# Fitting a nanobody to a carrier domain

How do you hold on to a surface that mixes charged and oily side chains, and helices with loops? A binder has to cover the greasy parts without stranding a charge away from water. That was the problem posed by our target, a carrier domain-containing protein from Actinokineospora. Every structure and change in binding here was predicted by computer, with nothing measured in the lab.

Here was the target: MRDKVREFVVAALADMNYDVGDVTGDSELGPAGLDMESLGMAELAVRVEDEFGVAFDDEEAEGLALMTLDEYAAAVVARLPVVEASA

And here was the starting nanobody: EVQLVESGGGLVQAGGSLRLFCAASGFTLSDYESAWLRQAPGKRREWVADIDDDGSIYYADSVKDRFTISRDNAKNTVSLQMNSLKPEDTAIYFCARFPQPKGGSLDSGEDGQGYWGQGTQVTVSS

Numbering ran sequentially along each chain, with no antibody scheme. A script chose the swaps, and each candidate was built on the best design so far, which I'll call the parent.

## Y58S

The Y58S candidate was compared with the starting design, and its predicted binding was judged better. The start could not be placed reliably on the target. With serine at this CDR2 position, the binder settled into a pose where S58 just grazed target M1 and D3. Perhaps tyrosine had been too bulky there. Y58S was carried forward.

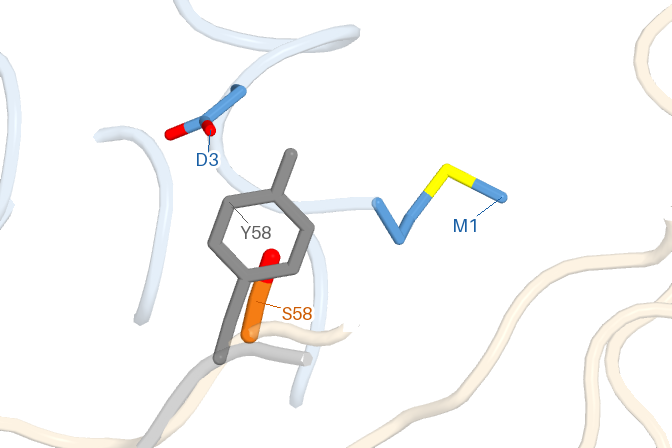
Y58S beside target M1 and D3, with the old side chain in gray, the new one in orange and target residues in blue. In every panel, a dashed line is a polar contact in that particular model; the discussion ignores those that don't recur across predictions.

## P99Y+G114L

Our model suggested that P99Y+G114L severely hindered recognition of the target. In the parent's CDR3, P99 rested against target L80 and P81, while G114 made a backbone-to-backbone hydrogen bond with target V83. The candidate had no dependable pose. Either larger side chain might have crowded this stretch of the target.

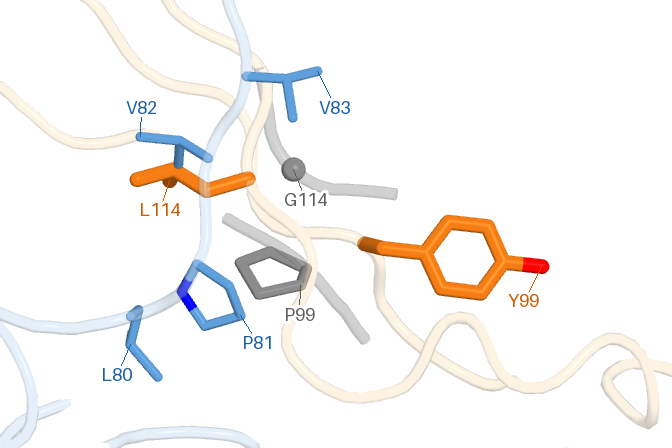
P99Y+G114L laid onto the parent's pose, with target L80, P81, V82 and V83.

## K102Y+Y115W

In silico, the affinity of K102Y+Y115W declined steeply relative to the parent. Binder K102 had formed a salt bridge with target D50, and binder Y115 had lain against target V83 and A85. Afterward, no convincing complex emerged. The lost charge or the larger ring could have been responsible.

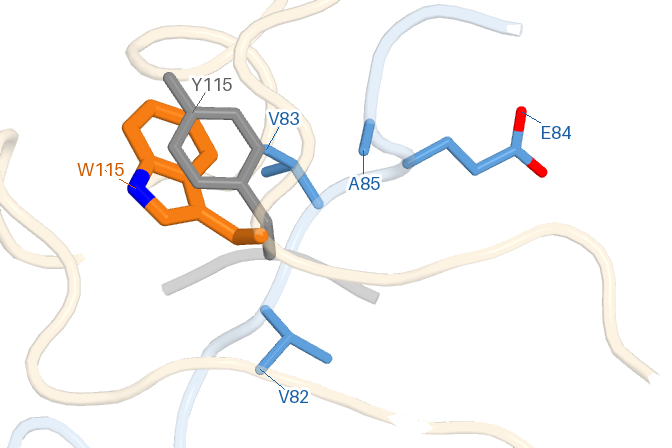
Y115W laid onto the parent's pose, with target V82, V83, E84 and A85.

## P99M

The P99M candidate was predicted to lose a great deal of affinity. Proline had touched target L80 and P81, and with methionine the binder's placement became uncertain. Both residues are nonpolar, but proline also restrains the backbone, which may have mattered in this parent's CDR3.

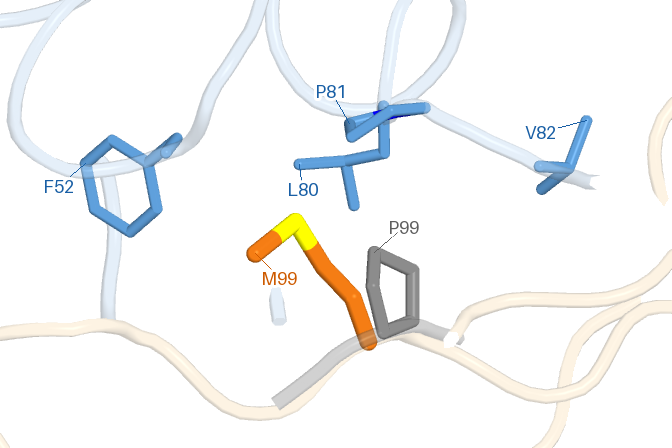
P99M with target F52, L80, P81 and V82.

## E33I+D50Y

So, E33I+D50Y versus the parent: the candidate was expected to bind far more weakly. Binder E33, in CDR1, and binder D50, in CDR2, had both hydrogen-bonded to the backbone of target M1. E33 had also leaned on M1 and paired with target K4. No reliable pose remained, plausibly because two acids suited to this polar spot had gone at once.

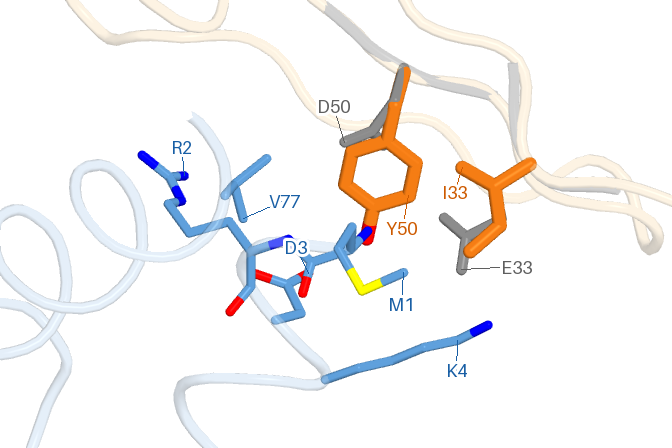
E33I+D50Y laid onto the parent's pose, with target M1, R2, D3, K4 and V77.

## S58H

When S58H was weighed against the parent, its modelled binding was judged far worse. Serine had only brushed target M1 and D3, yet histidine left the binder without a settled position. Recall that tyrosine had done the same. My reading was that this position had little room for a ring.

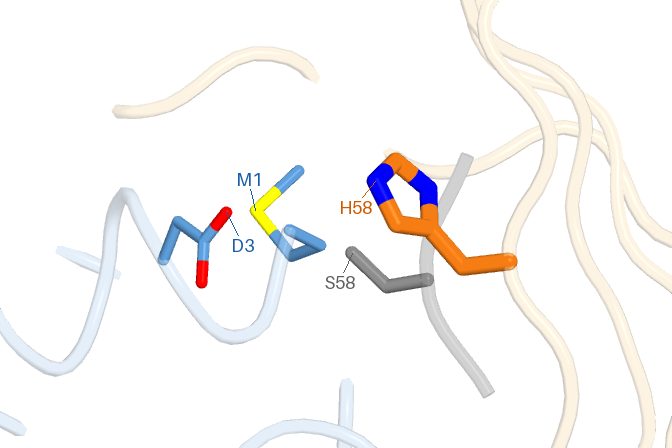
S58H with target M1 and D3.

## D54P+S58H

Our model suggested that D54P+S58H greatly impaired recognition. Binder D54, in CDR2, had made no lasting contact, and S58 had only skimmed target M1 and D3. The candidate could not be placed with confidence. Histidine alone had already produced a large loss, so all we learned about proline was that it offered no rescue.

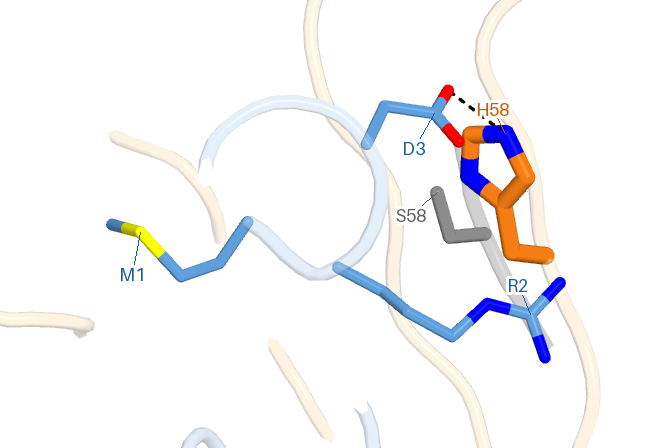
S58H with target M1, R2 and D3.

## G114W+Y115K

The computed affinity of G114W+Y115K fell far below the parent's. These CDR3 neighbors had held target V83 in two ways, G114 through a backbone hydrogen bond and Y115 through packing that extended to target A85. The candidate gave no trustworthy pose. Added bulk, or a charge beside nonpolar residues, could have disturbed that arrangement.

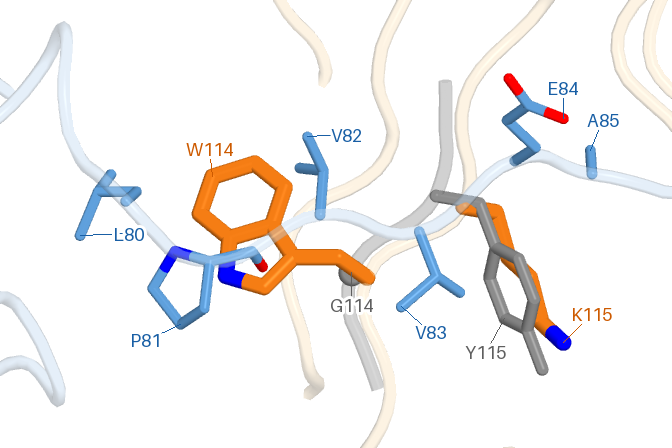
G114W+Y115K laid onto the parent's pose, with target L80 through A85.

## Y115V

The Y115V candidate lost much of its predicted affinity. Tyrosine had covered target V83 and A85, whereas valine yielded no well-defined complex. Being hydrophobic was apparently not enough, and a short, branched side chain probably lacked the ring's reach.

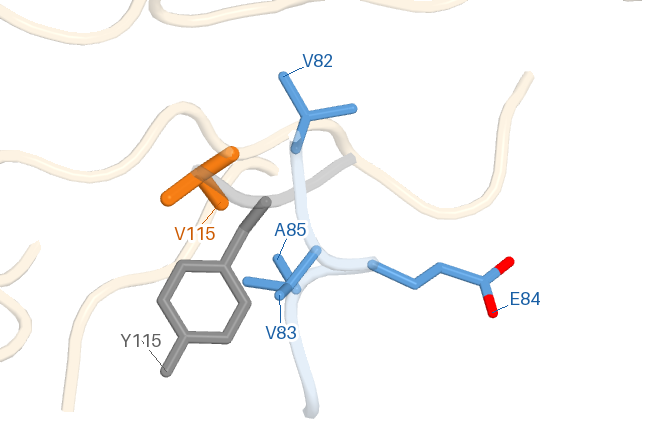
Y115V with target V82, V83, E84 and A85.

## K102A

So, K102A against the parent: the candidate was predicted to bind more weakly. Alanine removed the charged group that had paired with target D50, and the pose became uncertain. The drop was milder than the preceding ones, but it suggested that lysine was useful beside this acidic patch.

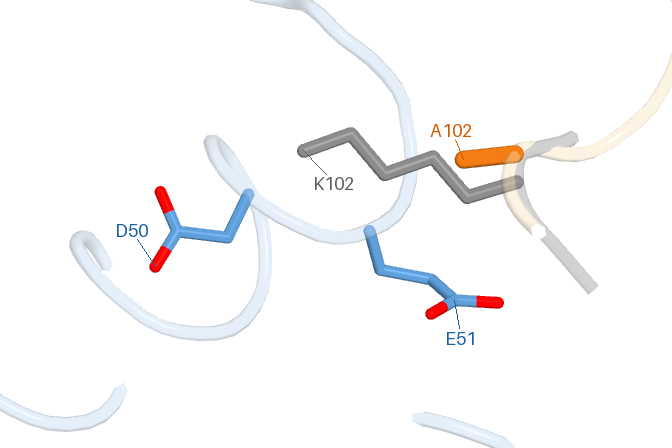
K102A with target D50 and E51.

## K102N+Q113I

K102N+Q113I was set against the parent, and its predicted binding was judged far worse. Binder K102 had bridged to target D50, and binder Q113 had nestled against target V83. No clear pose survived. Losing the charge probably contributed, as with alanine, though isoleucine's share could not be separated.

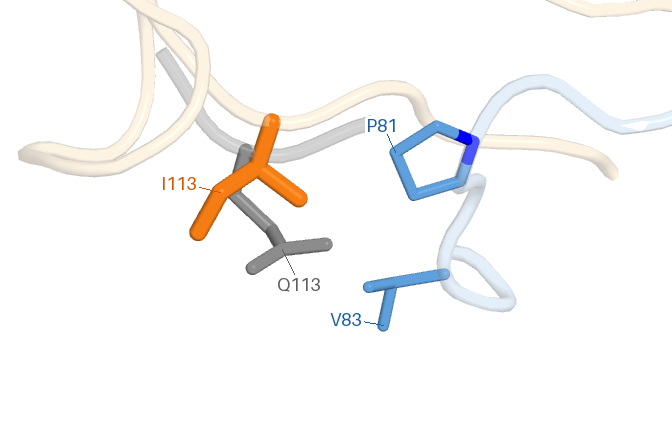
Q113I with target P81 and V83.

## G114W

Our model suggested that G114W alone badly hindered recognition. Glycine had paired its backbone with that of target V83, and tryptophan left no credible pose. Every candidate that enlarged this residue had fared poorly, consistent with a need for close approach or for glycine's unusual backbone freedom. The parent still carried only Y58S.

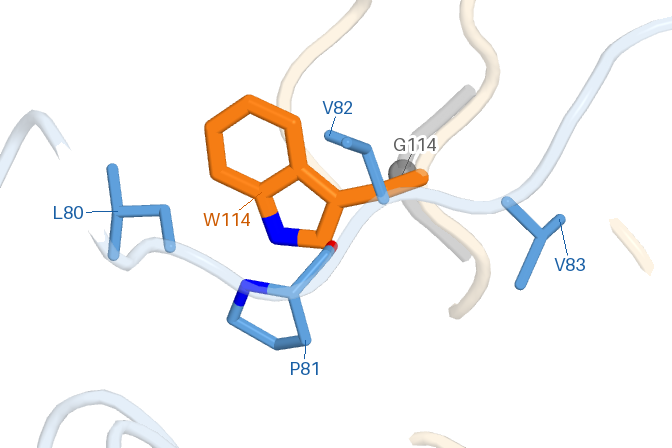
G114W laid onto the parent's pose, with target L80, P81, V82 and V83.

## E33D+P101L

In silico, the affinity of E33D+P101L improved over the parent's. The shorter acid at binder position 33 kept its salt bridge with target K4 and its packing against target M1, but gave up the hydrogen bond to M1's backbone. In CDR3, P101 had lacked a steady partner, whereas L101 reached target M1 and F52.

Nearby, binder D50 and D52 gained hydrogen bonds to the backbones of target R2 and M1, respectively, and binder S58 gained one to target D3. Binder D61 lost its salt bridge with target R2. New nonpolar contact and rearranged hydrogen bonds may both have helped, so neither swap earned sole credit. Both were carried forward.

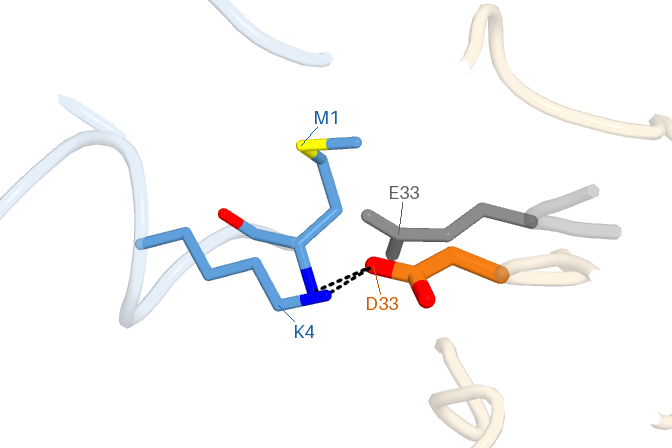
E33D with target M1 and K4.

## F98L+P99M

The F98L+P99M candidate was predicted to gain a great deal of affinity. In CDR3, L98 kept phenylalanine's contacts with target M1 and L80 but let go of V77. P99 had touched only target P81 in this parent, while M99 spanned F52, L80 and P81. Elsewhere, binder R45 lost its hydrogen bond to the backbone of target L80, and binder L106 came away from target F52 and P81.

Remember that P99M alone had fared very badly. Perhaps the smaller L98 made room for methionine, or the inherited E33D+P101L swaps had prepared the site. The value of methionine seemed to depend on its neighbors. This candidate became the parent.

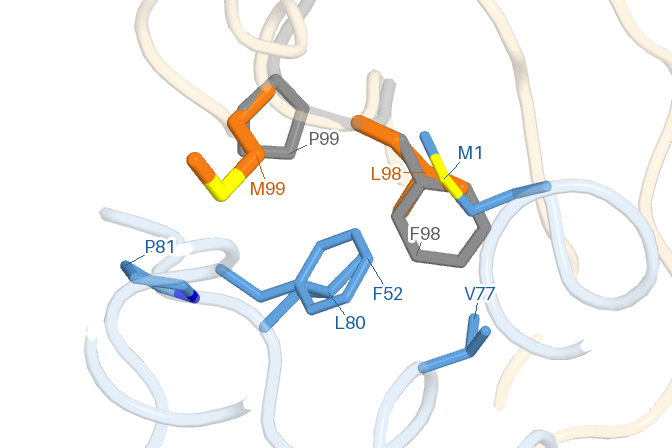
F98L+P99M with target M1, F52, V77, L80 and P81.

## D52W

So, D52W versus the new parent: the candidate was expected to bind far more weakly. Binder D52 had offered a hydrogen bond to the backbone of target M1 and a salt bridge to target K4. With tryptophan, no reliable placement was found. A large neutral ring presumably suited this polar corner poorly.

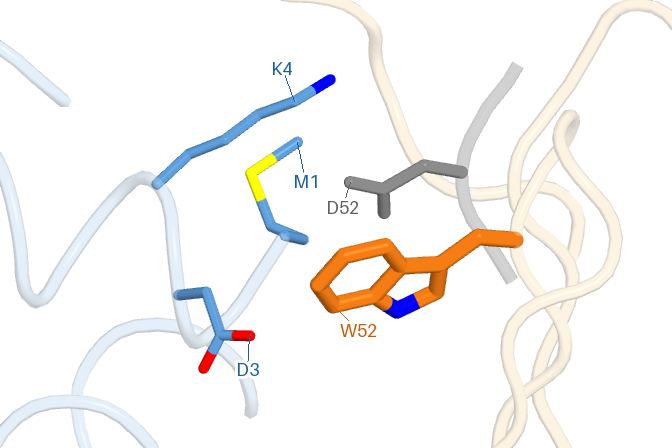
D52W with target M1, D3 and K4.

## D33E+L101Y

D33E+L101Y was compared with the parent, and its computed binding was judged far worse. Binder E33 still touched target M1 and regained the hydrogen bond to its backbone, but lost the salt bridge with target K4. Binder Y101 kept leucine's contacts with target M1, K4 and F52, adding packing and a hydrogen bond with E51.

Binder L37, G104 and L106 also picked up contacts with target A78, E51 and F52, respectively. However, binder D50 lost its packing against target M1 and its hydrogen bonds to the M1 and R2 backbones. Those disruptions may have outweighed the additions. Glutamate had reached K4 in an earlier parent, so its length alone was no explanation.

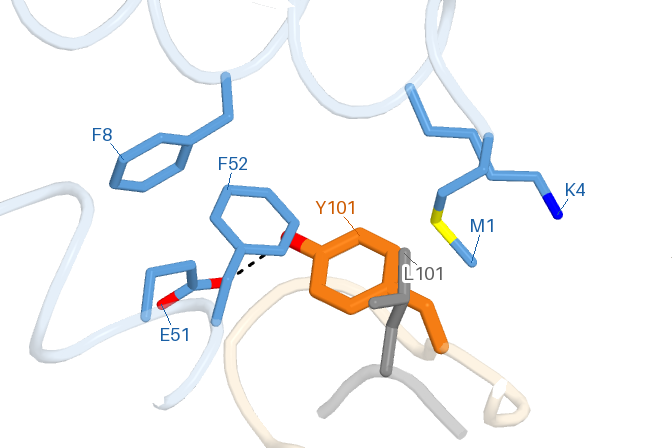
L101Y with target M1, K4, F8, E51 and F52.

## M99Y+K102Y

Our model suggested that M99Y+K102Y sharply reduced recognition. Binder M99 had lain across target F52, L80 and P81, but Y99 merely grazed M1. Binder K102, which by now hydrogen-bonded to the backbone of target D50 and rested on E51, gave way to a tyrosine with no persistent contact. Neither ring seemed able to stand in for the flexible chain it replaced, and the parent was kept.

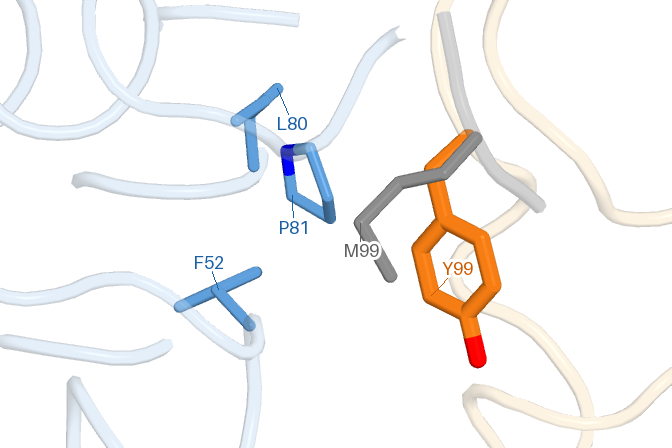
M99Y with target F52, L80 and P81.

## E33D+Y58S+F98L+P99M+P101L

The best design overall carried these five swaps. Its predicted binding was far better than the start's, and its interface was modelled with confidence.

Here was its sequence: EVQLVESGGGLVQAGGSLRLFCAASGFTLSDYDSAWLRQAPGKRREWVADIDDDGSISYADSVKDRFTISRDNAKNTVSLQMNSLKPEDTAIYFCARLMQLKGGSLDSGEDGQGYWGQGTQVTVSS

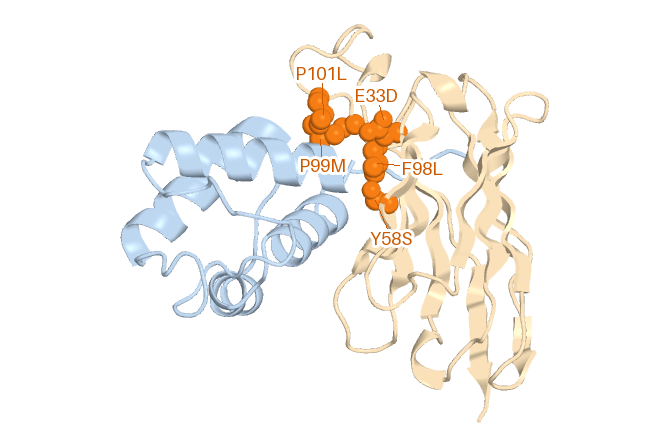
The whole final complex, with the target in pale blue, the binder in pale orange and the side chains that differ from the start as orange spheres.

What, then, did this target want? At its N-terminus, the predictions favored a cluster of binder acids: D33, D52 and D53 paired with target K4, and D50 and D52 hydrogen-bonded to the target backbone. Beside them, they favored a small serine at binder position 58.

Over target M1, F52, L80 and P81, they favored nonpolar, nonaromatic side chains, with binder L98, M99 and L101 taken as a set. Lysine was preferred at binder position 102, next to target D50 and E51. Along the target's tail, from V82 to A85, binder G114 and W116 supplied backbone pairing, while Q113, Y115 and W116 supplied packing. Framework residues such as R44 and W47 extended the interface, though, like W116 and D53, they were never varied.

The predictions argued against removing the acids at binder positions 33, 50 and 52 or the lysine at 102, putting rings at 58 or 99, enlarging G114, and shrinking Y115. They also favored judging each swap together with its neighbors, since the same methionine appeared in both a large predicted loss and a large predicted gain.